The target is a helix-turn-helix transcriptional regulator from Leuconostoc suionicum.

Target sequence: MEIRFPIQLKKLRTGLSMSQEDIAGKLYISRQAVSRWESGDATPDMSNLIKLAEIFDCSLDTLVLGTEPKQDNIDDKIDKWWVAIPLVAILGGTIPDIIQAFK

Starting antibody Fv, numbered sequentially along each chain: VH: QVQLQQSGPRLVRPSQTLSLTCAISGDSVSSRKIQWSWIRQSPSRGLEWLGRTLYILDWTNDYAVSVKSRITVNPDTSRNQFTLQLNSVTPEDTALYYCARIPAPPYPDKFHYWGQGTLVTVSS VL: QSALTQPASVSGSPGQSITISCTGTSSNIGGYDIITWYQQHPDKAPKVLLYYVSNRPSGVSSRFSGSKSGNTASLTISGLQAEDQADYHCSSLADDKYYVFGGGTKLTVL

Modelled complex:
Amino acid sequence: MEIRFPIQLKKLRTGLSMSQEDIAGKLYISRQAVSRWESGDATPDMSNLIKLAEIFDCSLDTLVLGTEPKQDNIDDKIDKWWVAIPLVAILGGTIPDIIQAFK
Amino acid sequence: QVQLQQSGPRLVRPSQTLSLTCAISGDSVSSRKIQWSWIRQSPSRGLEWLGRTLYILDWTNDYAVSVKSRITVNPDTSRNQFTLQLNSVTPEDTALYYCARIPAPPYPDKFHYWGQGTLVTVSS
Amino acid sequence: QSALTQPASVSGSPGQSITISCTGTSSNIGGYDIITWYQQHPDKAPKVLLYYVSNRPSGVSSRFSGSKSGNTASLTISGLQAEDQADYHCSSLADDKYYVFGGGTKLTVL
Repeated sequence: MEIRFPIQLKKLRTGLSMSQEDIAGKLYISRQAVSRWESGDATPDMSNLIKLAEIFDCSLDTLVLGTEPKQDNIDDKIDKWWVAIPLVAILGGTIPDIIQAFK
Repeated sequence: QVQLQQSGPRLVRPSQTLSLTCAISGDSVSSRKIQWSWIRQSPSRGLEWLGRTLYILDWTNDYAVSVKSRITVNPDTSRNQFTLQLNSVTPEDTALYYCARIPAPPYPDKFHYWGQGTLVTVSS
Repeated sequence: QSALTQPASVSGSPGQSITISCTGTSSNIGGYDIITWYQQHPDKAPKVLLYYVSNRPSGVSSRFSGSKSGNTASLTISGLQAEDQADYHCSSLADDKYYVFGGGTKLTVL
């Protein structure tokens, strides 16, 4: 498993057309702190990771590891009618409330 | 399934405000990760991105530098629409105006589409 | 004029492959993968052919493919068909916040 957070942070924020300053403003931190995260010179604490997952509306797995959240992809515990969220994405305020794959 | 329906006047006098509305069906203007955008097209300048509104915990708006002093894009959640206001127009603002739904990656989603277009003429 | 440079016109015969280039700078195409290609028929709104350099939305033929190298993005249309005759536009994210467009390319199918 490879940590991809610096790459993922840049990918996700530029996908929303957000500058480092825009991210810093939403987190109430300096732009320089965001720049150091993207260069790999620093890592965010857990509180900032959770806020970033909320901003990007993604799982921590997507944010940190770059794994894509696939619905109906493979023989996971696919839904019977809709998909479940991967188990490793149980943290963060933006993680969808649809937990438990099946009923 | 998602449709963008534009409305607004086709003739505006110089120095007045151009106002256009884009009504959304099949999606919500407050959907996360969707940039609700205005783009115009003219023979002399081609396609030109004007600005967008985006909901991320709160509303975030960004505008092209060329129009930044004159433009406002406003979401309206109660009517499920978003609007363009361009102040102090000149004949150079004559163009075909489009609204667009631009989803952000990583969504490989089919909702990256445009409204039908509104030709706005700025003339005395 | 346009931030991204496209050839003004390109032509090809049915069945051939053609490539349309879109050249920018390190502040747009060179620095981002947020690159979109649009097809526009007369009197119609632009329609997305490719996004994120090379991704095809559902319903877009696999005859359309995209790539980028350095500051140049490319759209390739294989097996050219009469209905491919249209204007083609490229766009890119620029400076983290703005979108910029090419001047457009008119494709004529001979």

All structures and binding effects here are computed predictions that only experiments could confirm.

The first mutant combines H:K33N and H:F111D (H: and L: mark the heavy and light chains; target residues have no prefix). H:Lys33 rests against Leu16 and Asp57 and hydrogen-bonds to the backbone of Phe56 and Asp57, while H:Phe111 has no stable target contact. The mutant outperforms the starting design in silico and becomes the reference, on which further changes are made. H:Asn33 keeps the Leu16 and Phe56 contacts, H:Asp111 stays unengaged, and H:Gln35, H:Leu57 and H:Pro106 gain contacts. The loops may seat better, though either change could be responsible.

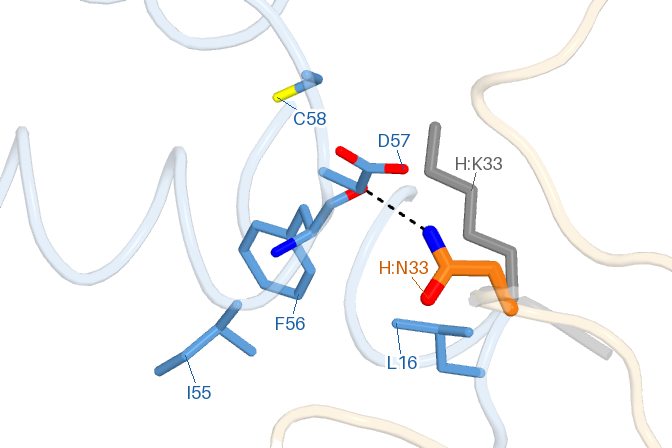
H:K33N near Leu16, Phe56 and Asp57, with the old side chain gray, the new one orange and target residues blue. Dashes in these pictures mark polar contacts in a single prediction; the text counts only contacts that most of the models share.

H:N33Y and H:L54F replace two residues that lie against Leu16, the asparagine also bonding to the Phe56 backbone. In silico, this pair underperforms the reference. The tyrosine bonds to the Ile55 backbone instead, the phenylalanine meets Met18, and the binder shifts, losing the H:Gln35 bonds to Gly15 and Ser17. Two rings may be too bulky around Leu16.

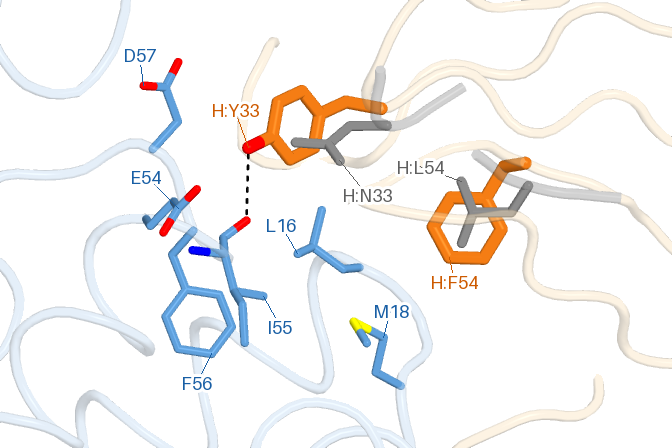
H:N33Y and H:L54F near Leu16, Met18 and Ile55, with the old binder overlaid on the new pose.

H:P106D and H:P108E alter CDR-H3, where H:Pro106 contacts Leu12, Cys58 and Thr62, and H:Pro108 grazes Glu68 and Pro69. The mutant underperforms in silico. The aspartate only brushes Lys11 and Leu12, and the glutamate finds no lasting partner. A carboxylate probably suits this largely nonpolar patch poorly, and removing two prolines may loosen the loop.

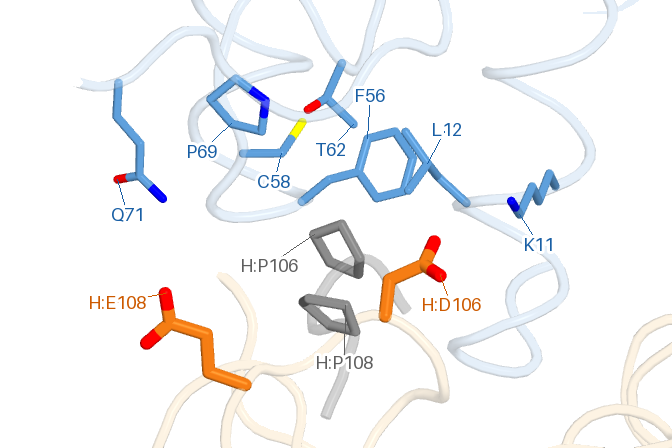
H:P106D and H:P108E with Leu12, Cys58, Thr62 and Pro69.

H:R32Y replaces a CDR-H1 arginine that hydrogen-bonds to the backbone of Glu54 and Ile55 and leans on Asp57. This single change underperforms the reference in silico. Tyrosine lies against Ile55 and Asp57 but makes neither bond. Arginine, with its positive charge and several donors, likely better suits the backbone carbonyls near this helix end.

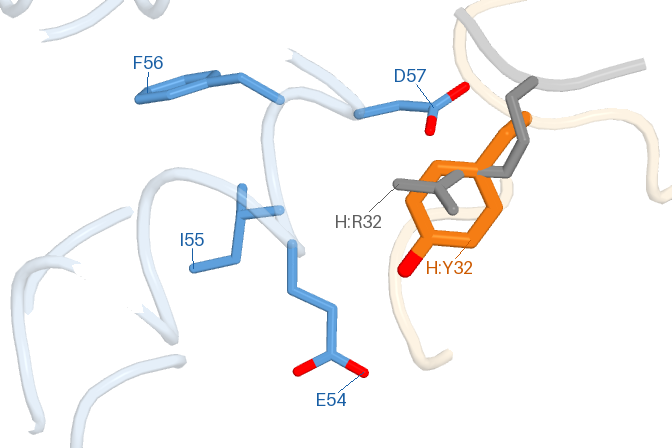
H:R32Y beside Glu54, Ile55 and Asp57.

Next come H:L54S and H:P105F, at residues touching Leu16 and Gly15, respectively. Together they outperform the reference in silico, and both are carried forward. The serine has no stable contact, while H:Phe105 forms a backbone-to-backbone hydrogen bond with Gly15. The pose shifts, bringing H:Tyr107 against Leu16 and Phe56 but costing hydrogen bonds from H:Asn33, H:Gln35 and H:Arg52. Closer engagement of CDR-H3 may outweigh those losses.

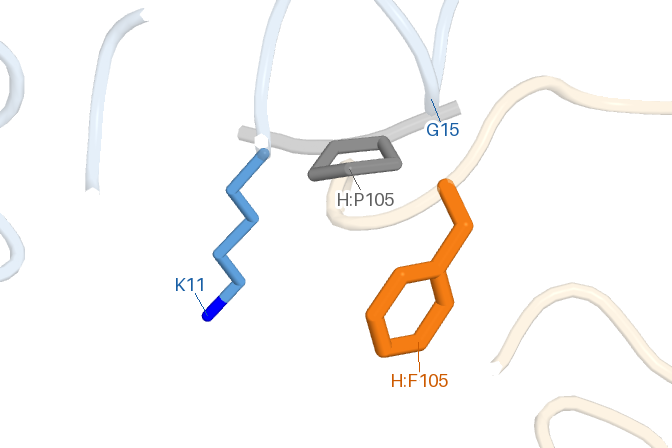
H:P105F with Lys11 and Gly15.

In the light chain, L:I34N is paired with L:K97E. L:Ile34 skims Thr14 and Gly15, and L:Lys97 forms a salt bridge with Asp22. This mutant underperforms by a wide margin in silico. The asparagine gains hydrogen bonds to Thr14, but the glutamate has no lasting contact. Losing the bridge and placing a negative charge near Asp22 is the likely cost.

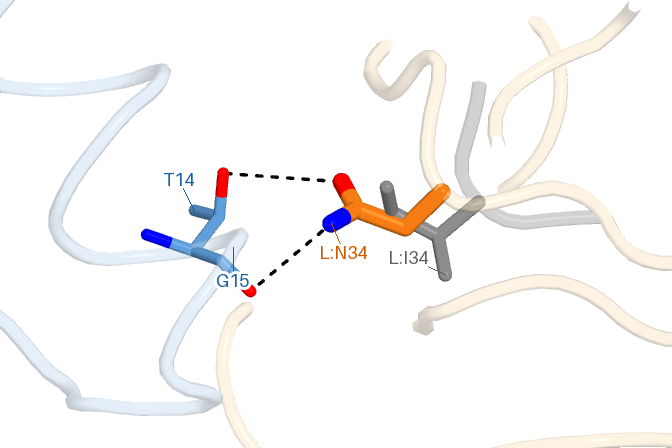
L:I34N beside Thr14 and Gly15.

Another mutant joins H:F105P to L:K97E, changing the residues that bond to the Gly15 backbone and pair with Asp22. In silico, it greatly underperforms the reference. The restored proline touches Gly15 without the bond, the glutamate only grazes Ser17 and Ser19, and the pose moves. Both mutants carrying L:K97E fare badly, which implicates the charge reversal, although neither isolates it.

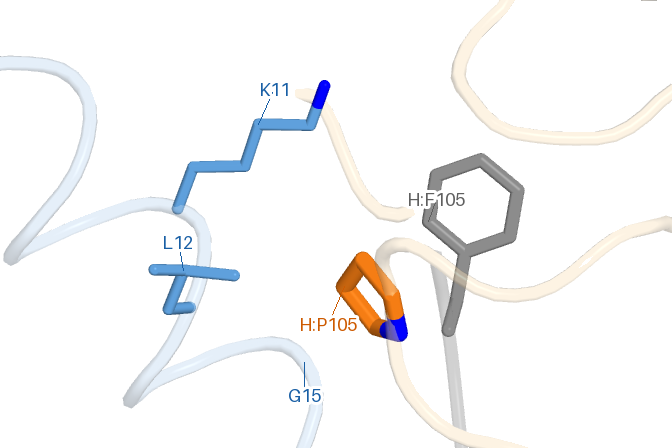
H:F105P near Lys11, Leu12 and Gly15.

H:D58G and H:P106L change an aspartate salt-bridged to Lys26 and a proline resting on Leu12. The combination underperforms in silico. Leucine reaches Leu12, Gly15 and Leu16, but glycine scarcely meets Lys26, and H:Tyr107 stops resting against Phe56. The added nonpolar contact apparently cannot repay these losses.

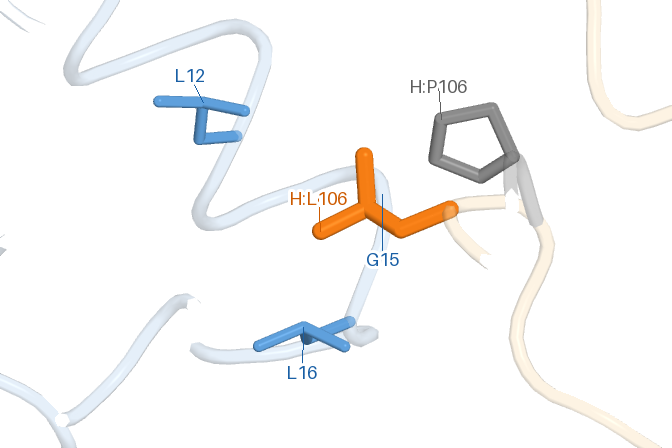
H:P106L with Leu12, Gly15 and Leu16, the old binder superposed on the new pose.

H:R32L comes with L:D96N. The arginine holds the Glu54 and Ile55 backbone, while L:Asp96 forms a salt bridge with Arg13 and touches Ser19. The mutant underperforms heavily in silico. In a shifted pose, leucine keeps only the Asp57 contact, and asparagine offers Arg13 a neutral hydrogen bond. Weakening two polar anchors at once probably explains the size of the drop.

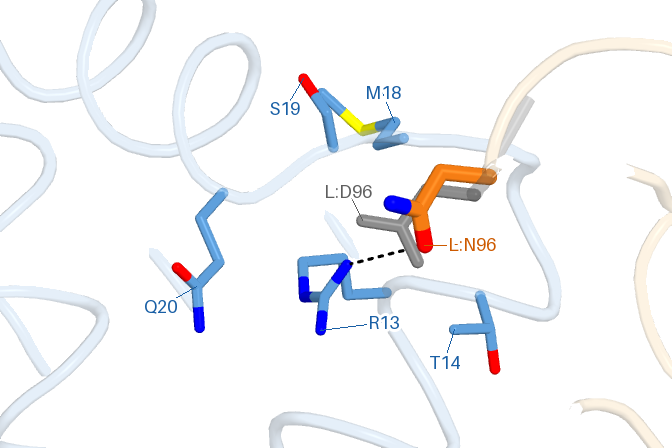
L:D96N near Arg13 and Ser19.

H:R52H and H:P106R replace an arginine bonded to the Ser17 backbone and the proline on Leu12. Against the reference, they underperform in silico. Histidine hardly reaches Ser17, while the new arginine bonds to the Asp57 backbone and touches Cys58. The binder moves, and H:Tyr107 trades its Leu16 contact and Phe56 bond for a bond to Asp57, possibly a poor exchange.

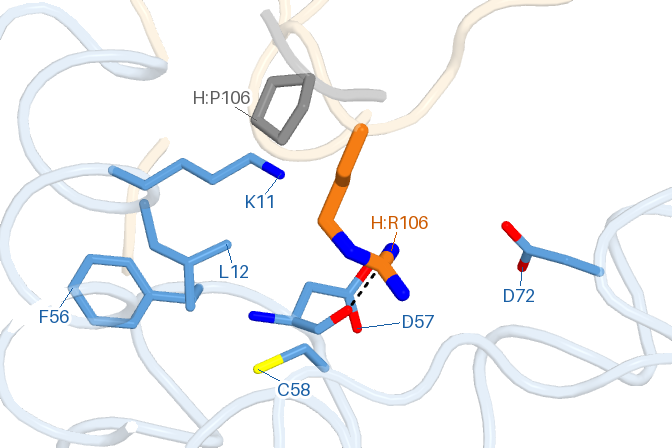
H:P106R with Leu12, Asp57 and Cys58.

H:N33I and H:A104L alter two neighbors of Leu16, of which H:Asn33 also hydrogen-bonds to Asp57. The result is a large underperformance in silico. Both new side chains still touch Leu16, but isoleucine meets Asp57 without the bond, and the pose shifts. Crowding around Leu16 is plausible, though the contacts alone do not explain so large a loss.

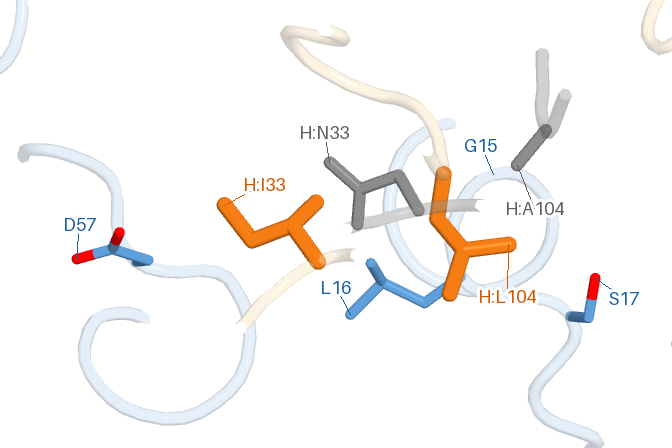
H:N33I and H:A104L around Leu16 and Asp57.

H:R32F and L:D96S revisit the arginine on the Glu54 and Ile55 backbone and the aspartate paired with Arg13. In silico, this mutant underperforms severely. Phenylalanine lies on Ile55 and Asp57 without hydrogen bonds, and the serine makes a backbone-to-backbone bond with Met18 but no salt bridge. These contacts seem to be poor substitutes for the charged anchors.

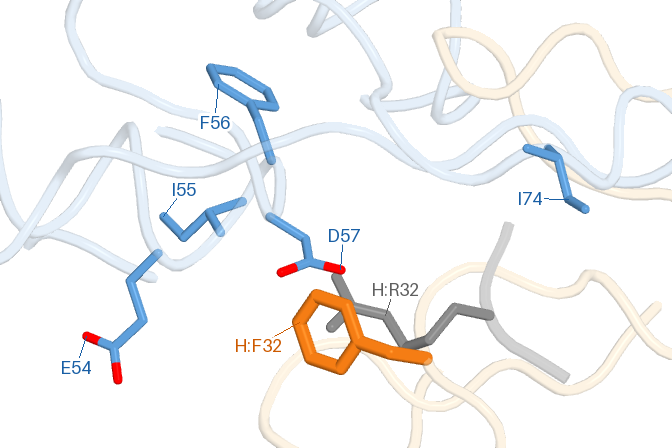
H:R32F near Glu54, Ile55 and Asp57.

H:R32Y is now combined with L:L93Y, changing the same backbone-bonding arginine and a leucine that contacts Thr14 and Ser17. The pair sharply underperforms the reference in silico. H:Tyr32 bonds to the Ile55 backbone but not to Glu54, and L:Tyr93 keeps the leucine's partners as the pose shifts. The larger light-chain residue may add to the cost of losing arginine, although H:R32Y alone was tested on an earlier reference.

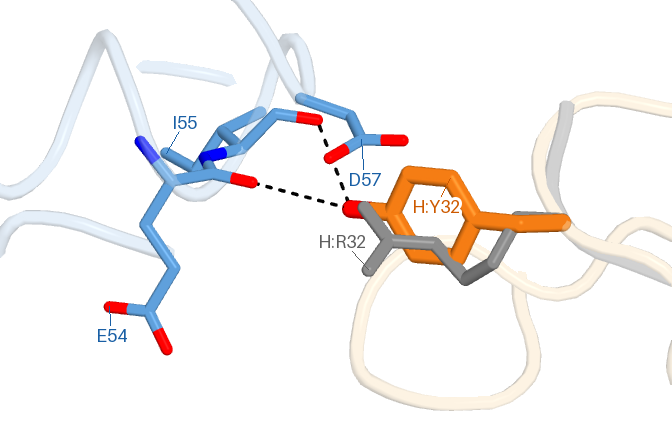
H:R32Y with Glu54, Ile55 and Asp57, the old binder overlaid on the new pose.

L:Y99R replaces a CDR-L3 tyrosine that hydrogen-bonds to Ser17. The mutant outperforms in silico and becomes the reference. The arginine itself makes no stable target contact. The binder resettles, with H:Ile56 against Met18 and H:Phe105 against Leu12 and Gly15, while H:Asn33 leaves Leu16 and both H:Arg52 and H:Phe105 lose bonds to the target backbone. The benefit is probably indirect, perhaps through better nonpolar packing.

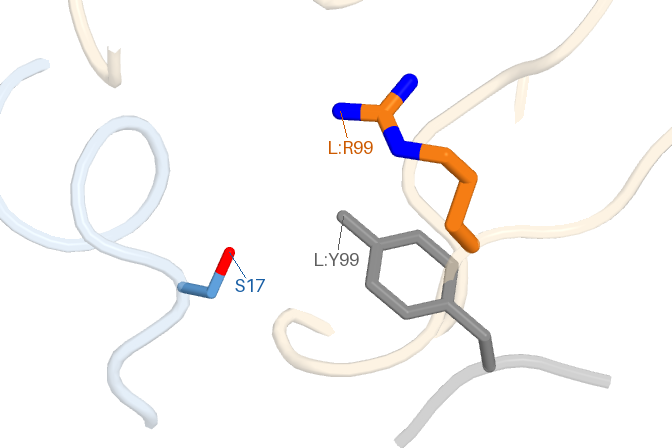
L:Y99R beside Ser17.

H:R32G and L:I34V change the arginine that holds Glu54, Ile55 and Asp57 and an isoleucine now seated on Thr14. This mutant underperforms the reference in silico. Glycine has no lasting contact and valine only brushes Thr14, although H:Arg52 regains its Ser17 bond as the pose shifts. Both replacements are likely too small to keep the original contacts.

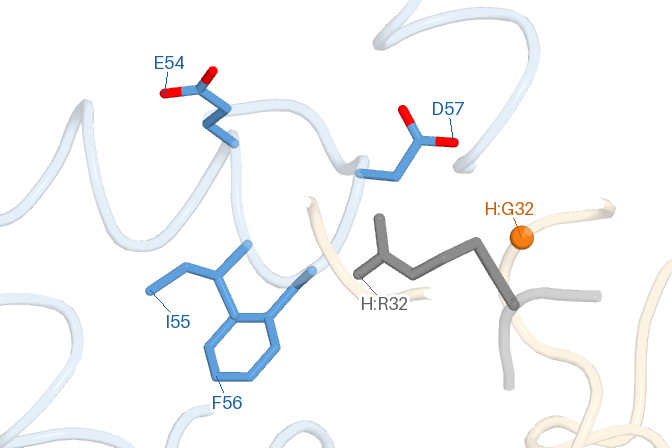
H:R32G near Glu54, Ile55 and Asp57.

The best design carries H:K33N, H:L54S, H:P105F, H:F111D and L:Y99R. It far outperforms the starting antibody in silico, and its interface is predicted with confidence.

Final sequence: VH: QVQLQQSGPRLVRPSQTLSLTCAISGDSVSSRNIQWSWIRQSPSRGLEWLGRTSYILDWTNDYAVSVKSRITVNPDTSRNQFTLQLNSVTPEDTALYYCARIPAFPYPDKDHYWGQGTLVTVSS VL: QSALTQPASVSGSPGQSITISCTGTSSNIGGYDIITWYQQHPDKAPKVLLYYVSNRPSGVSSRFSGSKSGNTASLTISGLQAEDQADYHCSSLADDKYRVFGGGTKLTVL

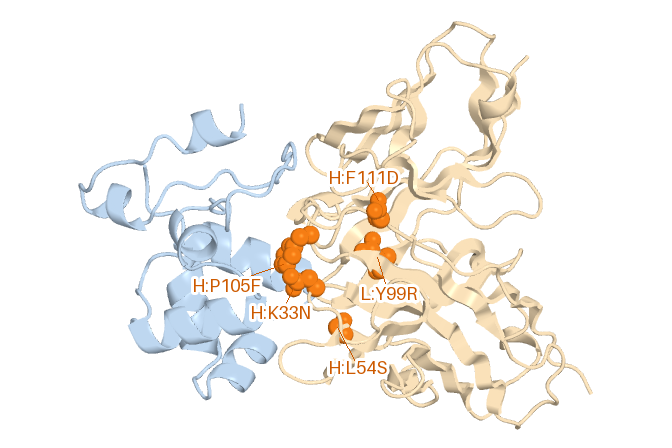
The final complex, with the target pale blue, the binder pale orange and the changed side chains as orange spheres.

For this target, the predictions favor a nonpolar center surrounded by charged anchors. H:Ile56, H:Ala104 and H:Phe105 cover Leu16 and its neighbors Leu12, Gly15 and Met18. H:Leu57 rests on Glu54 and Ile55, H:Pro106 and H:Tyr107 meet Trp81, and L:Tyr32, L:Ile34 and L:Leu93 gather around Thr14. The preferred polar partners are H:Arg32 for the Glu54 and Ile55 backbone, H:Gln35 for Ser17, acidic H:Asp58 and L:Asp96 for Lys26 and Arg13, and basic L:Lys97 for Asp22. L:Arg99 is favored over tyrosine despite lacking a direct partner.

The predictions disfavor replacing H:Arg32 or H:Pro106, neutralizing or reversing the salt bridges, and putting bulky hydrophobic residues in place of H:Asn33 and H:Ala104. Only H:R32Y and L:Y99R were tested alone, so the other preferences are inferences from paired changes and modelled contacts.